This tutorial follows a small two-helix binder against a Clostridium protein annotated as a resolvase/invertase-type recombinase catalytic domain.

Target sequence: MLYGYIRINEEKGQLLEKINILEKEKCDKILYDSSSTYSNKRPNLRNLLSLIEEGDTIVVESLINFSREIIDCGNIVEEILKKGGSVKVLDLGIIDNKIENKKIIDTFRCMVQFKKDALIENATIGKIIAKKNKDFKDGRPKKYTKKQLDHALSLLAVNGGDLSYNEVSQLTKISKSTLIREVKKSR

Starting binder sequence: SEREKKIKKAEGYEKALEKEIKERRAEFEAKRPGATEREERQHKNFVALVKEQLKIMRKEKERLRQ

Here is the predicted structure of the unmutated complex.
């Protein structure tokens, strides 16, 4: 089947125009979710990912419809590909494992890896700086506020963010075991 | 006007989503005597997904009306 997907900013609108674009692509079904600054809930996208079978295609106007975070976007694309599906991105091309689309998929994966590498390098630089300033502060008990914890949880890929548990732990100084426990708690 | 045409189009999508909810509920009620807990949960989840899209379409309609 050919599925269209839209992530719409309800304050800005233009849902009808976006539906019309995907109808012209002859989508069999068009699904959509609300976009918001503070919510990463995408119940219709999650349901769509559960329905994908081999030979199905998801059509989006651009990749931002999946996620504003490129690593999460990469995770969504890889999930579709693992199920034998394809992604048609109207402003880019087709992402799948066919030879004619090899340049597109290889470039996309490279850009996702670039983002992962950049985040790791930034964390490494931050550790070097912290170590240089640490002579007196080493061994101090780590404390975090609820706001700091909630921010850290939002960075995790399992919550729609860009980062693994290890990456978030390195950046926020909140232990990996704390992050894992808090994710399980919120289920 | 173009805005009025868009409002009527949004009303059409709204009515189609409302119809889908009604039809799915009627289909499930016809099968309810033999429905499992899983089937009932799947039905409730499906209706909730269509209701989310209905809410979004209604907000689009209201925006067009100012």

Every structure and every binding effect below is computed, not measured, so however plausible they look, read them as predictions.

The first trial makes two swaps on the binder's second helix, L49H + Q53F. In the parent, L49 rests against the target's P43, N44 and N47. Q53 lies against the target's L31, Y32 and N44, and its side chain hydrogen-bonds to the backbone of Y32. Swapped into the parent, the L49H + Q53F change is predicted to impair binding to the target severely, so the parent stays as it is. The modelled binder moves to a different place, where F53 sits against the target's M111 and F114 and H49 makes only slight contact with M111. One likely factor is that phenylalanine, lacking a polar side-chain group, cannot replace the glutamine's hydrogen bond, though the pair doesn't show which swap does more harm.

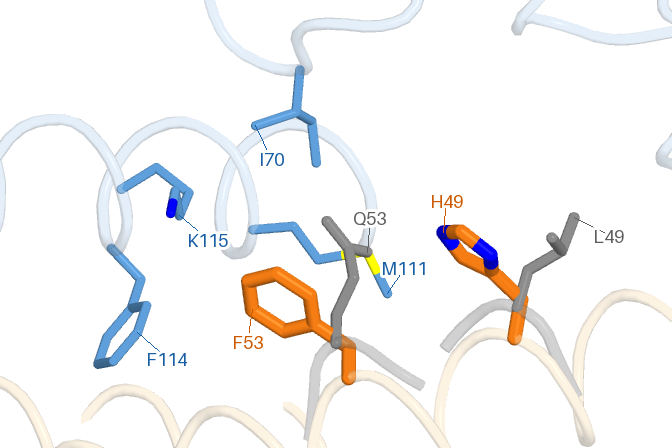
Close-up of L49H + Q53F, with the old side chains in gray, the new ones in orange and the target's I70, M111, F114 and K115 in blue. Dashes in these pictures mark polar contacts in a single prediction; the text goes by what most predictions agree on, which may be fewer bonds.

The next trial touches both helices with K6L + E60Y. K6, on helix 1, lies along the target's L16 and forms a salt bridge with the target's E17. E60, on helix 2, touches the target's G13 and L15, and its side chain hydrogen-bonds to the backbone of Q14 and L15, although E17, another negative charge, is close by. Honestly, the K6L + E60Y mutant looks like a large step backward in the predictions, and the parent is kept. The model no longer settles on a reliable placement, so there are no new contacts to interpret. Leucine cannot keep the lysine's charge pairing with E17, which may contribute, but the share of each swap is unknown.

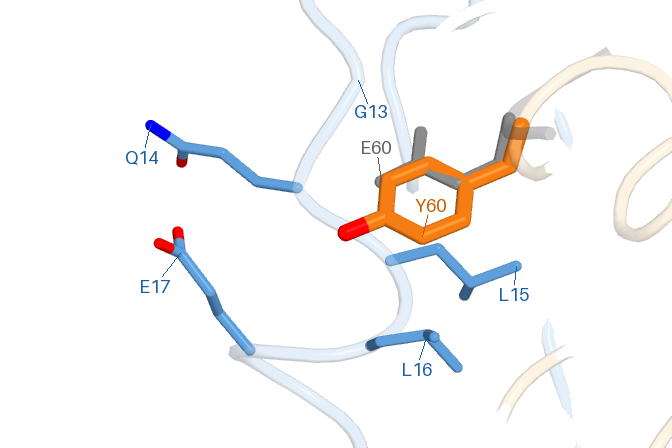
Close-up of E60Y beside the target's G13, Q14, L15, L16 and E17.

Now a single swap, Q53N, returns to the middle of helix 2, where Q53 touches the target's L31, Y32 and N44 and hydrogen-bonds to the backbone of Y32. The Q53N variant's predicted affinity for the target increases, and N53 joins the parent. Its side chain now hydrogen-bonds to the backbone of both I30 and Y32 and to the target's N44, while still touching L31 and Y32. Asparagine keeps the amide on a shorter side chain, which probably suits this polar strand edge better. Nearby, the binder's N45 and F46 gain contact with the target's L51, and Y13 with E23. In exchange, L49 loses P43, E60 loses G13, and K59 keeps only its salt bridge with E10.

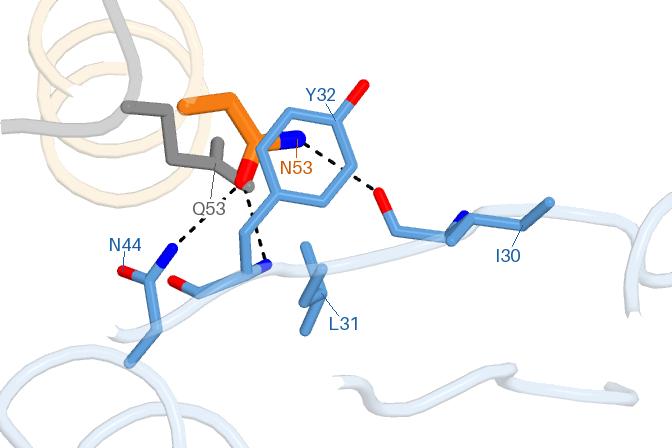
Close-up of Q53N against the target's I30, L31, Y32 and N44.

F46Y comes next, also on helix 2. In the parent, F46 rests on the target's L51. Grafting F46Y onto the parent is predicted to leave its grip on the target about unchanged, so F46 stays. The new Y46 turns to the target's K29, touching it and forming a hydrogen bond, but it gives up L51. The binder's N45 also loses L51, and Y13 loses its contact with E23. The likely reading is a trade, with a polar contact gained and nonpolar contact given up.

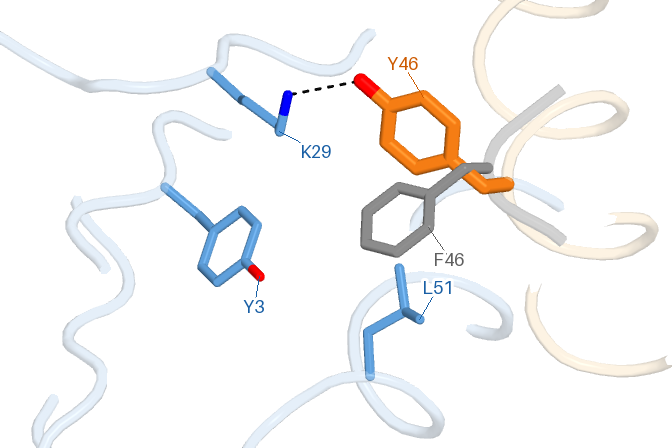
Close-up of F46Y near the target's Y3, K29 and L51.

The following trial pairs E52I + M57G on helix 2. E52 touches the target's P43 and N44 but sits near the target's D33, a like charge. M57 fills a greasy spot formed by the target's L15, L16 and Y32. If E52I + M57G were made, binding of this binder to the target would probably be badly compromised, according to the model, and neither swap is carried forward. No dependable placement remains. Glycine has no side chain to cover the greasy spot, a plausible cause, though the trial cannot separate it from the change at position 52.

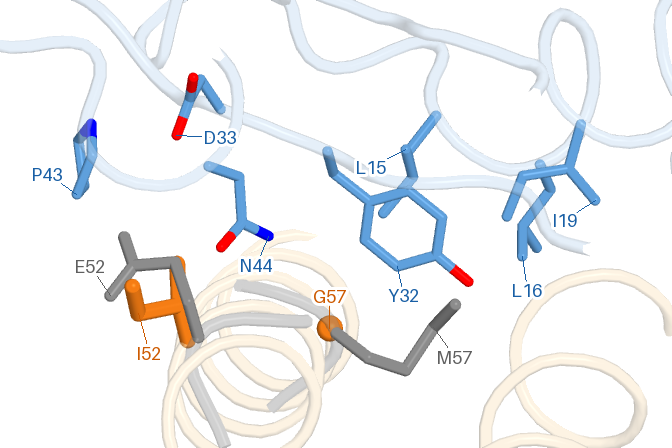
Close-up of E52I + M57G, with the target's L15, L16, I19, Y32, D33, P43 and N44.

Q42R + K59R places two arginines on helix 2. Q42 has no lasting contact with the target, while K59 holds a salt bridge with the target's E10. Swapped into the parent, the Q42R + K59R change is predicted to boost binding to the target, and both arginines are carried forward. R42 now touches the target's L51 and E53, forms a salt bridge with E53, and hydrogen-bonds to the backbone of L51. R59 keeps the salt bridge with E10 and adds direct contact. The binder's K6 loses its salt bridge with E17. The new charge pairing at position 42 is a likely contributor, but this trial alone cannot divide the gain between the two swaps.

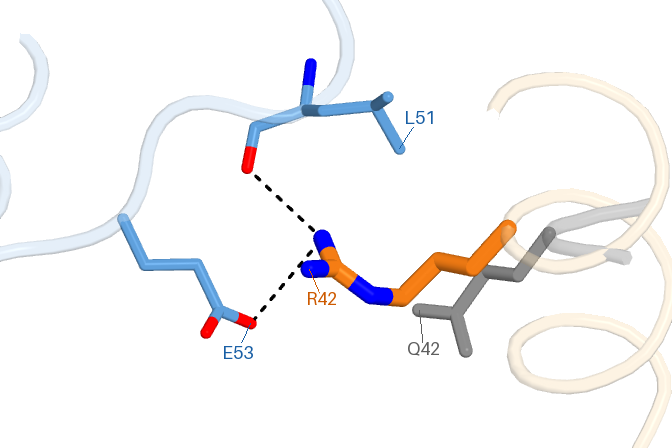
Close-up of Q42R reaching the target's L51 and E53.

R59H then tests one of those arginines alone. R59 touches the target's E10 and pairs with its charge. Honestly, the R59H mutant looks like a wash in the predictions, and the parent keeps R59. H59 still touches E10 and hydrogen-bonds to it, which may be enough to stand in for the salt bridge. Elsewhere, the binder's K6 regains its salt bridge with E17, while Y13 loses contact with E23.

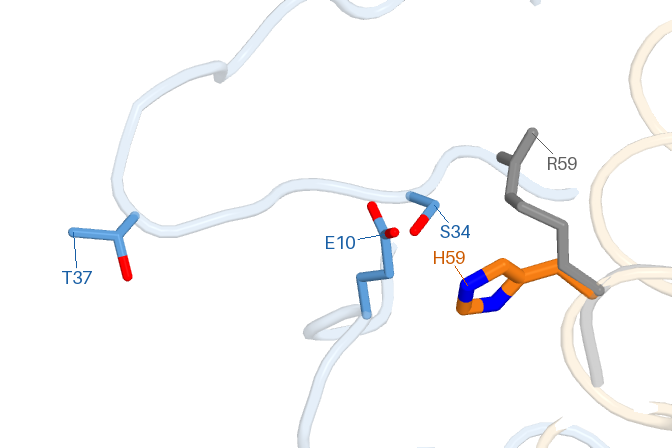
Close-up of R59H by the target's E10, S34 and T37.

A10R moves to helix 1. A10 is small and makes only light contact with the target's L16. The A10R variant's predicted affinity for the target decreases sharply, so alanine stays. The model finds no reliable placement for the variant. This is a lone swap, so the predicted loss belongs to it; a long, charged side chain is probably a poor fit where a tiny one sat beside a leucine.

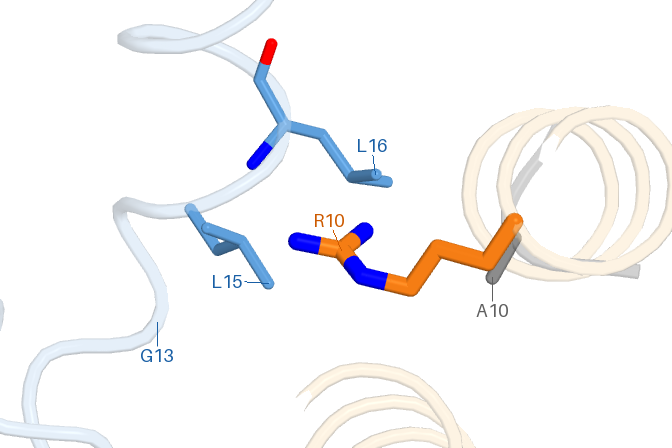
Close-up of A10R near the target's G13, L15 and L16.

N53H + R59E changes two helix 2 positions together. N53 hydrogen-bonds to the backbone of the target's I30 and Y32 and to N44, and touches Y32; R59 pairs with E10. Grafting N53H + R59E onto the parent is predicted to loosen its grip on the target drastically, and the parent is unchanged. The binder shifts to another pose, in which H53 lies against the target's L15 and E59 has no steady partner. In the original pose, E59 would bring a negative charge toward the negative E10, a plausible part of the problem, but the loss of N53 could matter as much or more.

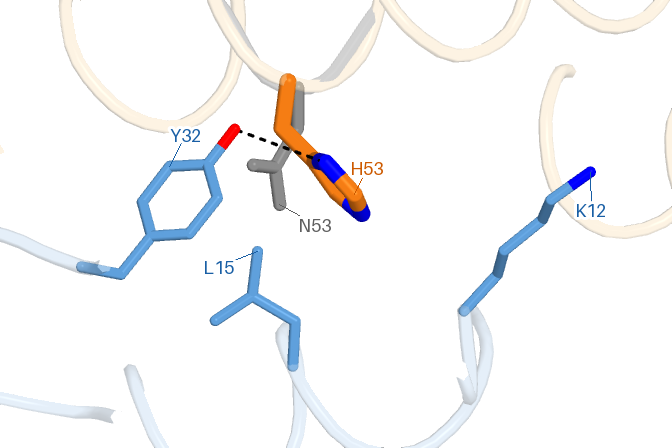
Close-up of N53H with the target's K12, L15 and Y32.

K9V + N53W joins a helix 1 swap to another at position 53. K9 only grazes the target's N20, whereas N53 holds its hydrogen bonds to the backbone of I30 and Y32 and to N44. If K9V + N53W were made, binding of this binder to the target would probably be heavily compromised, the model suggests, and both old residues stay. Again no trustworthy placement emerges. Tryptophan is large and lacks asparagine's amide, so it is a likely misfit here, although K9V has not been tested separately.

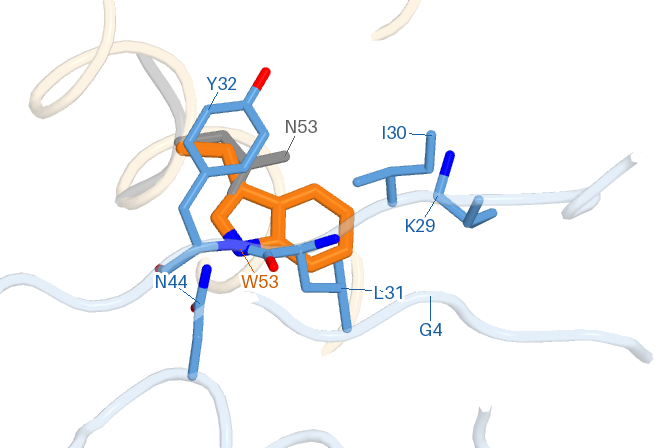
Close-up of N53W facing the target's G4, K29, I30, L31, Y32 and N44.

N45A + L49M works on the part of helix 2 near the target's L51. N45 touches L51 and hydrogen-bonds to the target's S50. L49 lies among L31, N44, N47 and L51, and its own backbone hydrogen-bonds to N44. Swapped into the parent, the N45A + L49M change is predicted to boost binding to the target, and both swaps are carried forward. A45 keeps L51 but gives up the bond to S50. M49 keeps its neighbors, adds L48, and retains the backbone bond to N44. The binder's F46 also reaches the target's Y3, while R42 loses some contact with E53. More nonpolar contact around L51 may outweigh the lost hydrogen bond, but the two swaps are not separated.

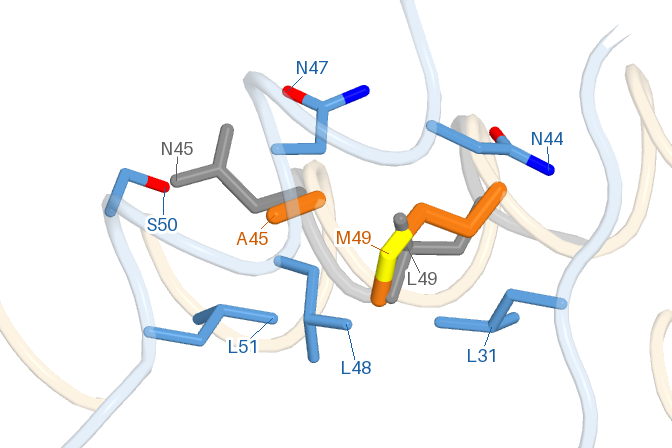
Close-up of N45A + L49M among the target's L31, N44, N47, L48, S50 and L51.

Y13K + N53D brings in new charges on both helices. Y13 rests on the target's L16, I19 and E23 and hydrogen-bonds to E23; N53 keeps its bonds to the backbone of I30 and Y32 and to N44. Honestly, the Y13K + N53D mutant looks like a wash in the predictions, so the parent stands. K13 still covers L16 and I19 and now forms a salt bridge with E23. D53 gains a salt bridge with the target's K29 and keeps its bonds to N44 and the Y32 backbone, but loses the one to I30. The binder's E20 also comes into contact with K29. New charge pairs probably offset what is lost, though a gain at one position could be hiding a loss at the other.

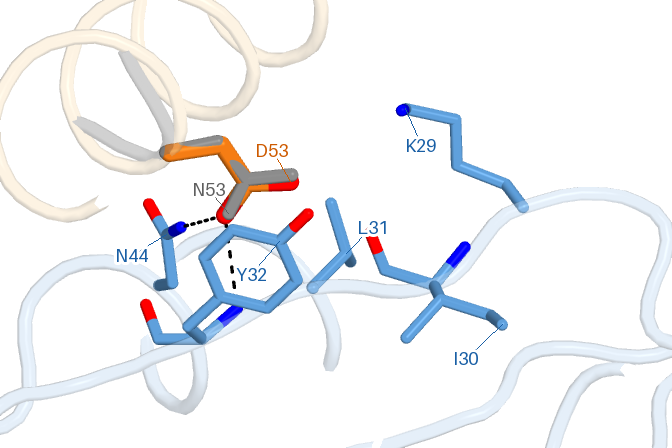
Close-up of N53D with the target's K29, I30, L31, Y32 and N44.

I56V + E60P follows, again on helix 2. I56 nestles against the target's Y32, D33 and S34, and E60 rests on L15. The I56V + E60P variant's predicted affinity for the target drops steeply, and neither swap is kept. V56 retains all three of the old contacts, while P60 has no steady one. The binder's R59 gains a hydrogen bond to S34, but Y13 loses contact with E23 and R63 with G13. Proline tends to disrupt a helix, which makes it the likelier culprit, though the pair leaves this unproven.

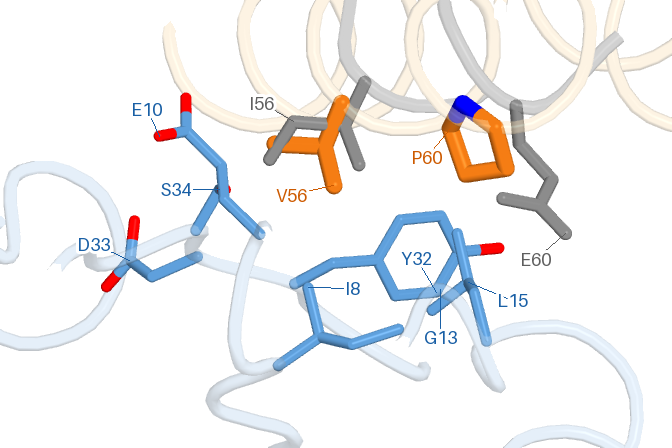
Close-up of I56V + E60P near the target's I8, E10, G13, L15, Y32, D33 and S34.

E60A revisits position 60 alone, where E60 rests on the target's L15. Grafting E60A onto the parent is predicted to leave its grip on the target about the same, and E60 stays. A60 has only a faint contact with L15. Meanwhile the binder's R63 leaves G13 to touch E10 and form a salt bridge with it, which may compensate for the trimmed side chain.

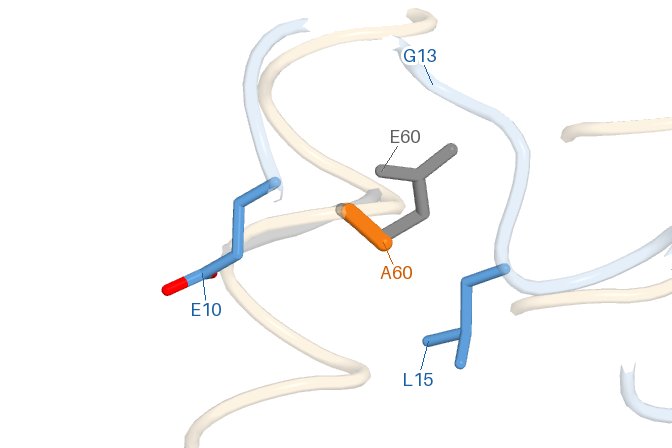
Close-up of E60A near the target's E10, G13 and L15.

E52M + M57K returns to two helix 2 positions. E52 touches the target's P43 and N44 near the like-charged D33, and M57 covers L15, L16 and Y32. If E52M + M57K were made, binding of this binder to the target would probably be severely compromised, by the model's estimate, and the parent is retained. M52 keeps N44 but loses P43, and K57 makes only weak contact with L15, L16, I19 and Y32. The binder's I56 and R63 gain contact with E10, R63 also hydrogen-bonding to its backbone, yet R63 leaves G13. A charged lysine is probably ill suited to M57's greasy surroundings, with the part played by E52M unresolved.

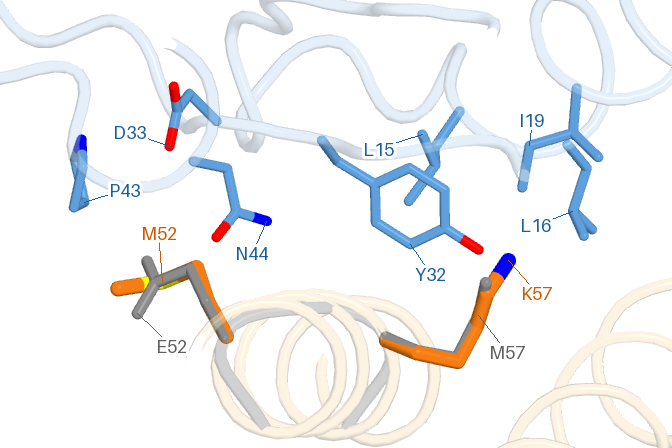
Close-up of E52M + M57K with the target's L15, L16, I19, Y32, D33, P43 and N44.

R59K puts lysine back at position 59, where R59 touches the target's E10 and forms a salt bridge with it. Swapped into the parent, the R59K change is not predicted to alter binding to the target noticeably, so R59 remains. K59 keeps the salt bridge but loses the wider contact. The retained positive charge is probably what counts. This also hints that Q42R supplied most of the earlier gain it shared with K59R, although the surrounding sequence has changed since.

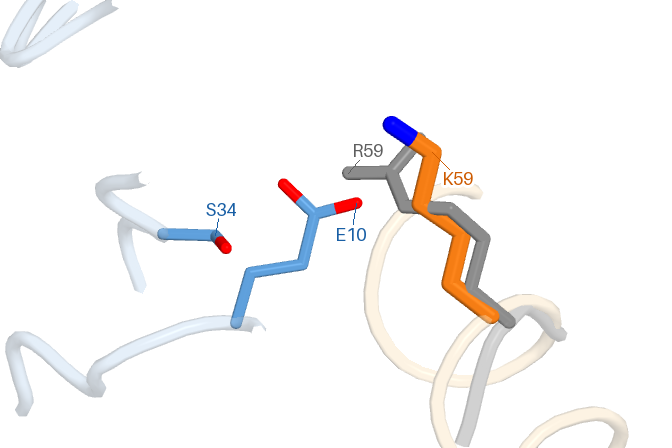
Close-up of R59K facing the target's E10 and S34.

E60N is another lone swap at position 60, where E60 lies on the target's L15. Honestly, the E60N mutant looks like a wash in the predictions, and the parent keeps E60. N60 still rests on L15, and the binder's R63 exchanges G13 for E10. Keeping the L15 contact may explain why so little changes.

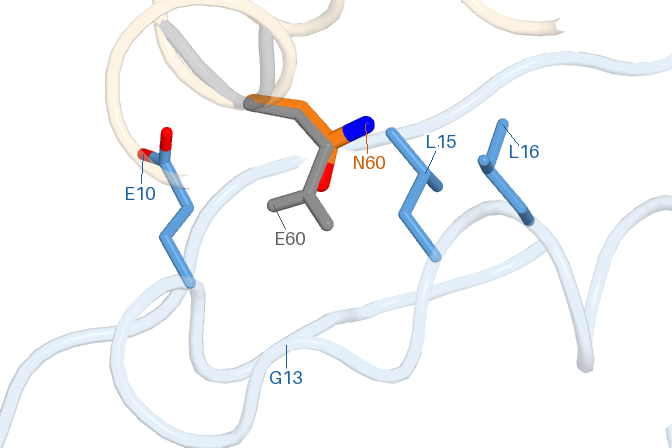
Close-up of E60N by the target's E10, G13, L15 and L16.

With the last trial told, the overall best is the parent that emerged from N45A + L49M. It differs from the start by Q42R, N45A, L49M, Q53N and K59R, and is predicted to bind far better than the starting design.

Final binder sequence: SEREKKIKKAEGYEKALEKEIKERRAEFEAKRPGATEREERRHKAFVAMVKENLKIMRREKERLRQ

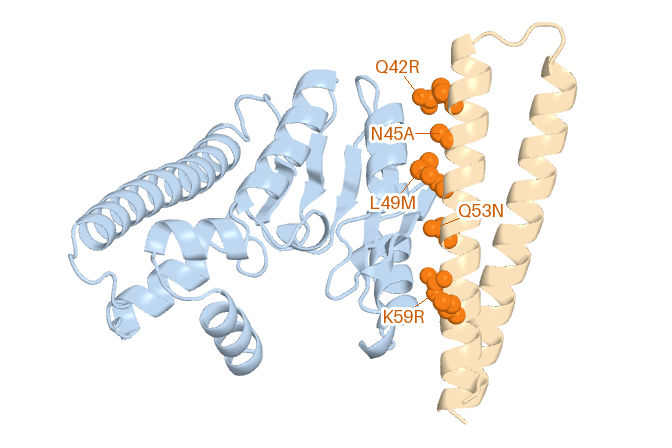
The whole final complex, with the target in pale blue, the binder in pale orange and the side chains that differ from the start as orange spheres.

What this target wants, as far as the predictions go, is a helix 2 that matches a strand edge at its center and greasy patches on either side. Position 53 is the clearest case. They favor a compact polar side chain that can hydrogen-bond to the backbone of I30 and Y32 and to N44. Asparagine beats glutamine there in a direct comparison, and aspartate appears tolerable alongside Y13K. Phenylalanine, histidine and tryptophan all appear in large predicted losses, though always with a second swap.

Around the target's L51, the predictions favor nonpolar side chains at 45 and 49, with alanine and methionine improving the design as a pair. F46 also serves well there, and tyrosine is about equal. Arginine at 42 is a promising partner for E53. At 59, arginine, lysine and histidine score alike opposite E10, so a side chain that can pair with an acid seems sufficient; glutamate is best avoided, although it was tried only with N53H.

Near the target's L15 and L16, M57 is worth keeping, since both trials that replace it, with glycine or lysine, fare far worse; each also changes E52, so that evidence is shared. A10 should stay small, because arginine alone is predicted to be very damaging. Position 13 can probably be tyrosine or lysine, both of which engage E23. Position 60 is forgiving of alanine and asparagine, but proline is a poor bet in mid-helix, and tyrosine remains doubtful because it was tried only with K6L. The separate effects of K6L, K9V, I56V and the swaps at E52 remain open questions.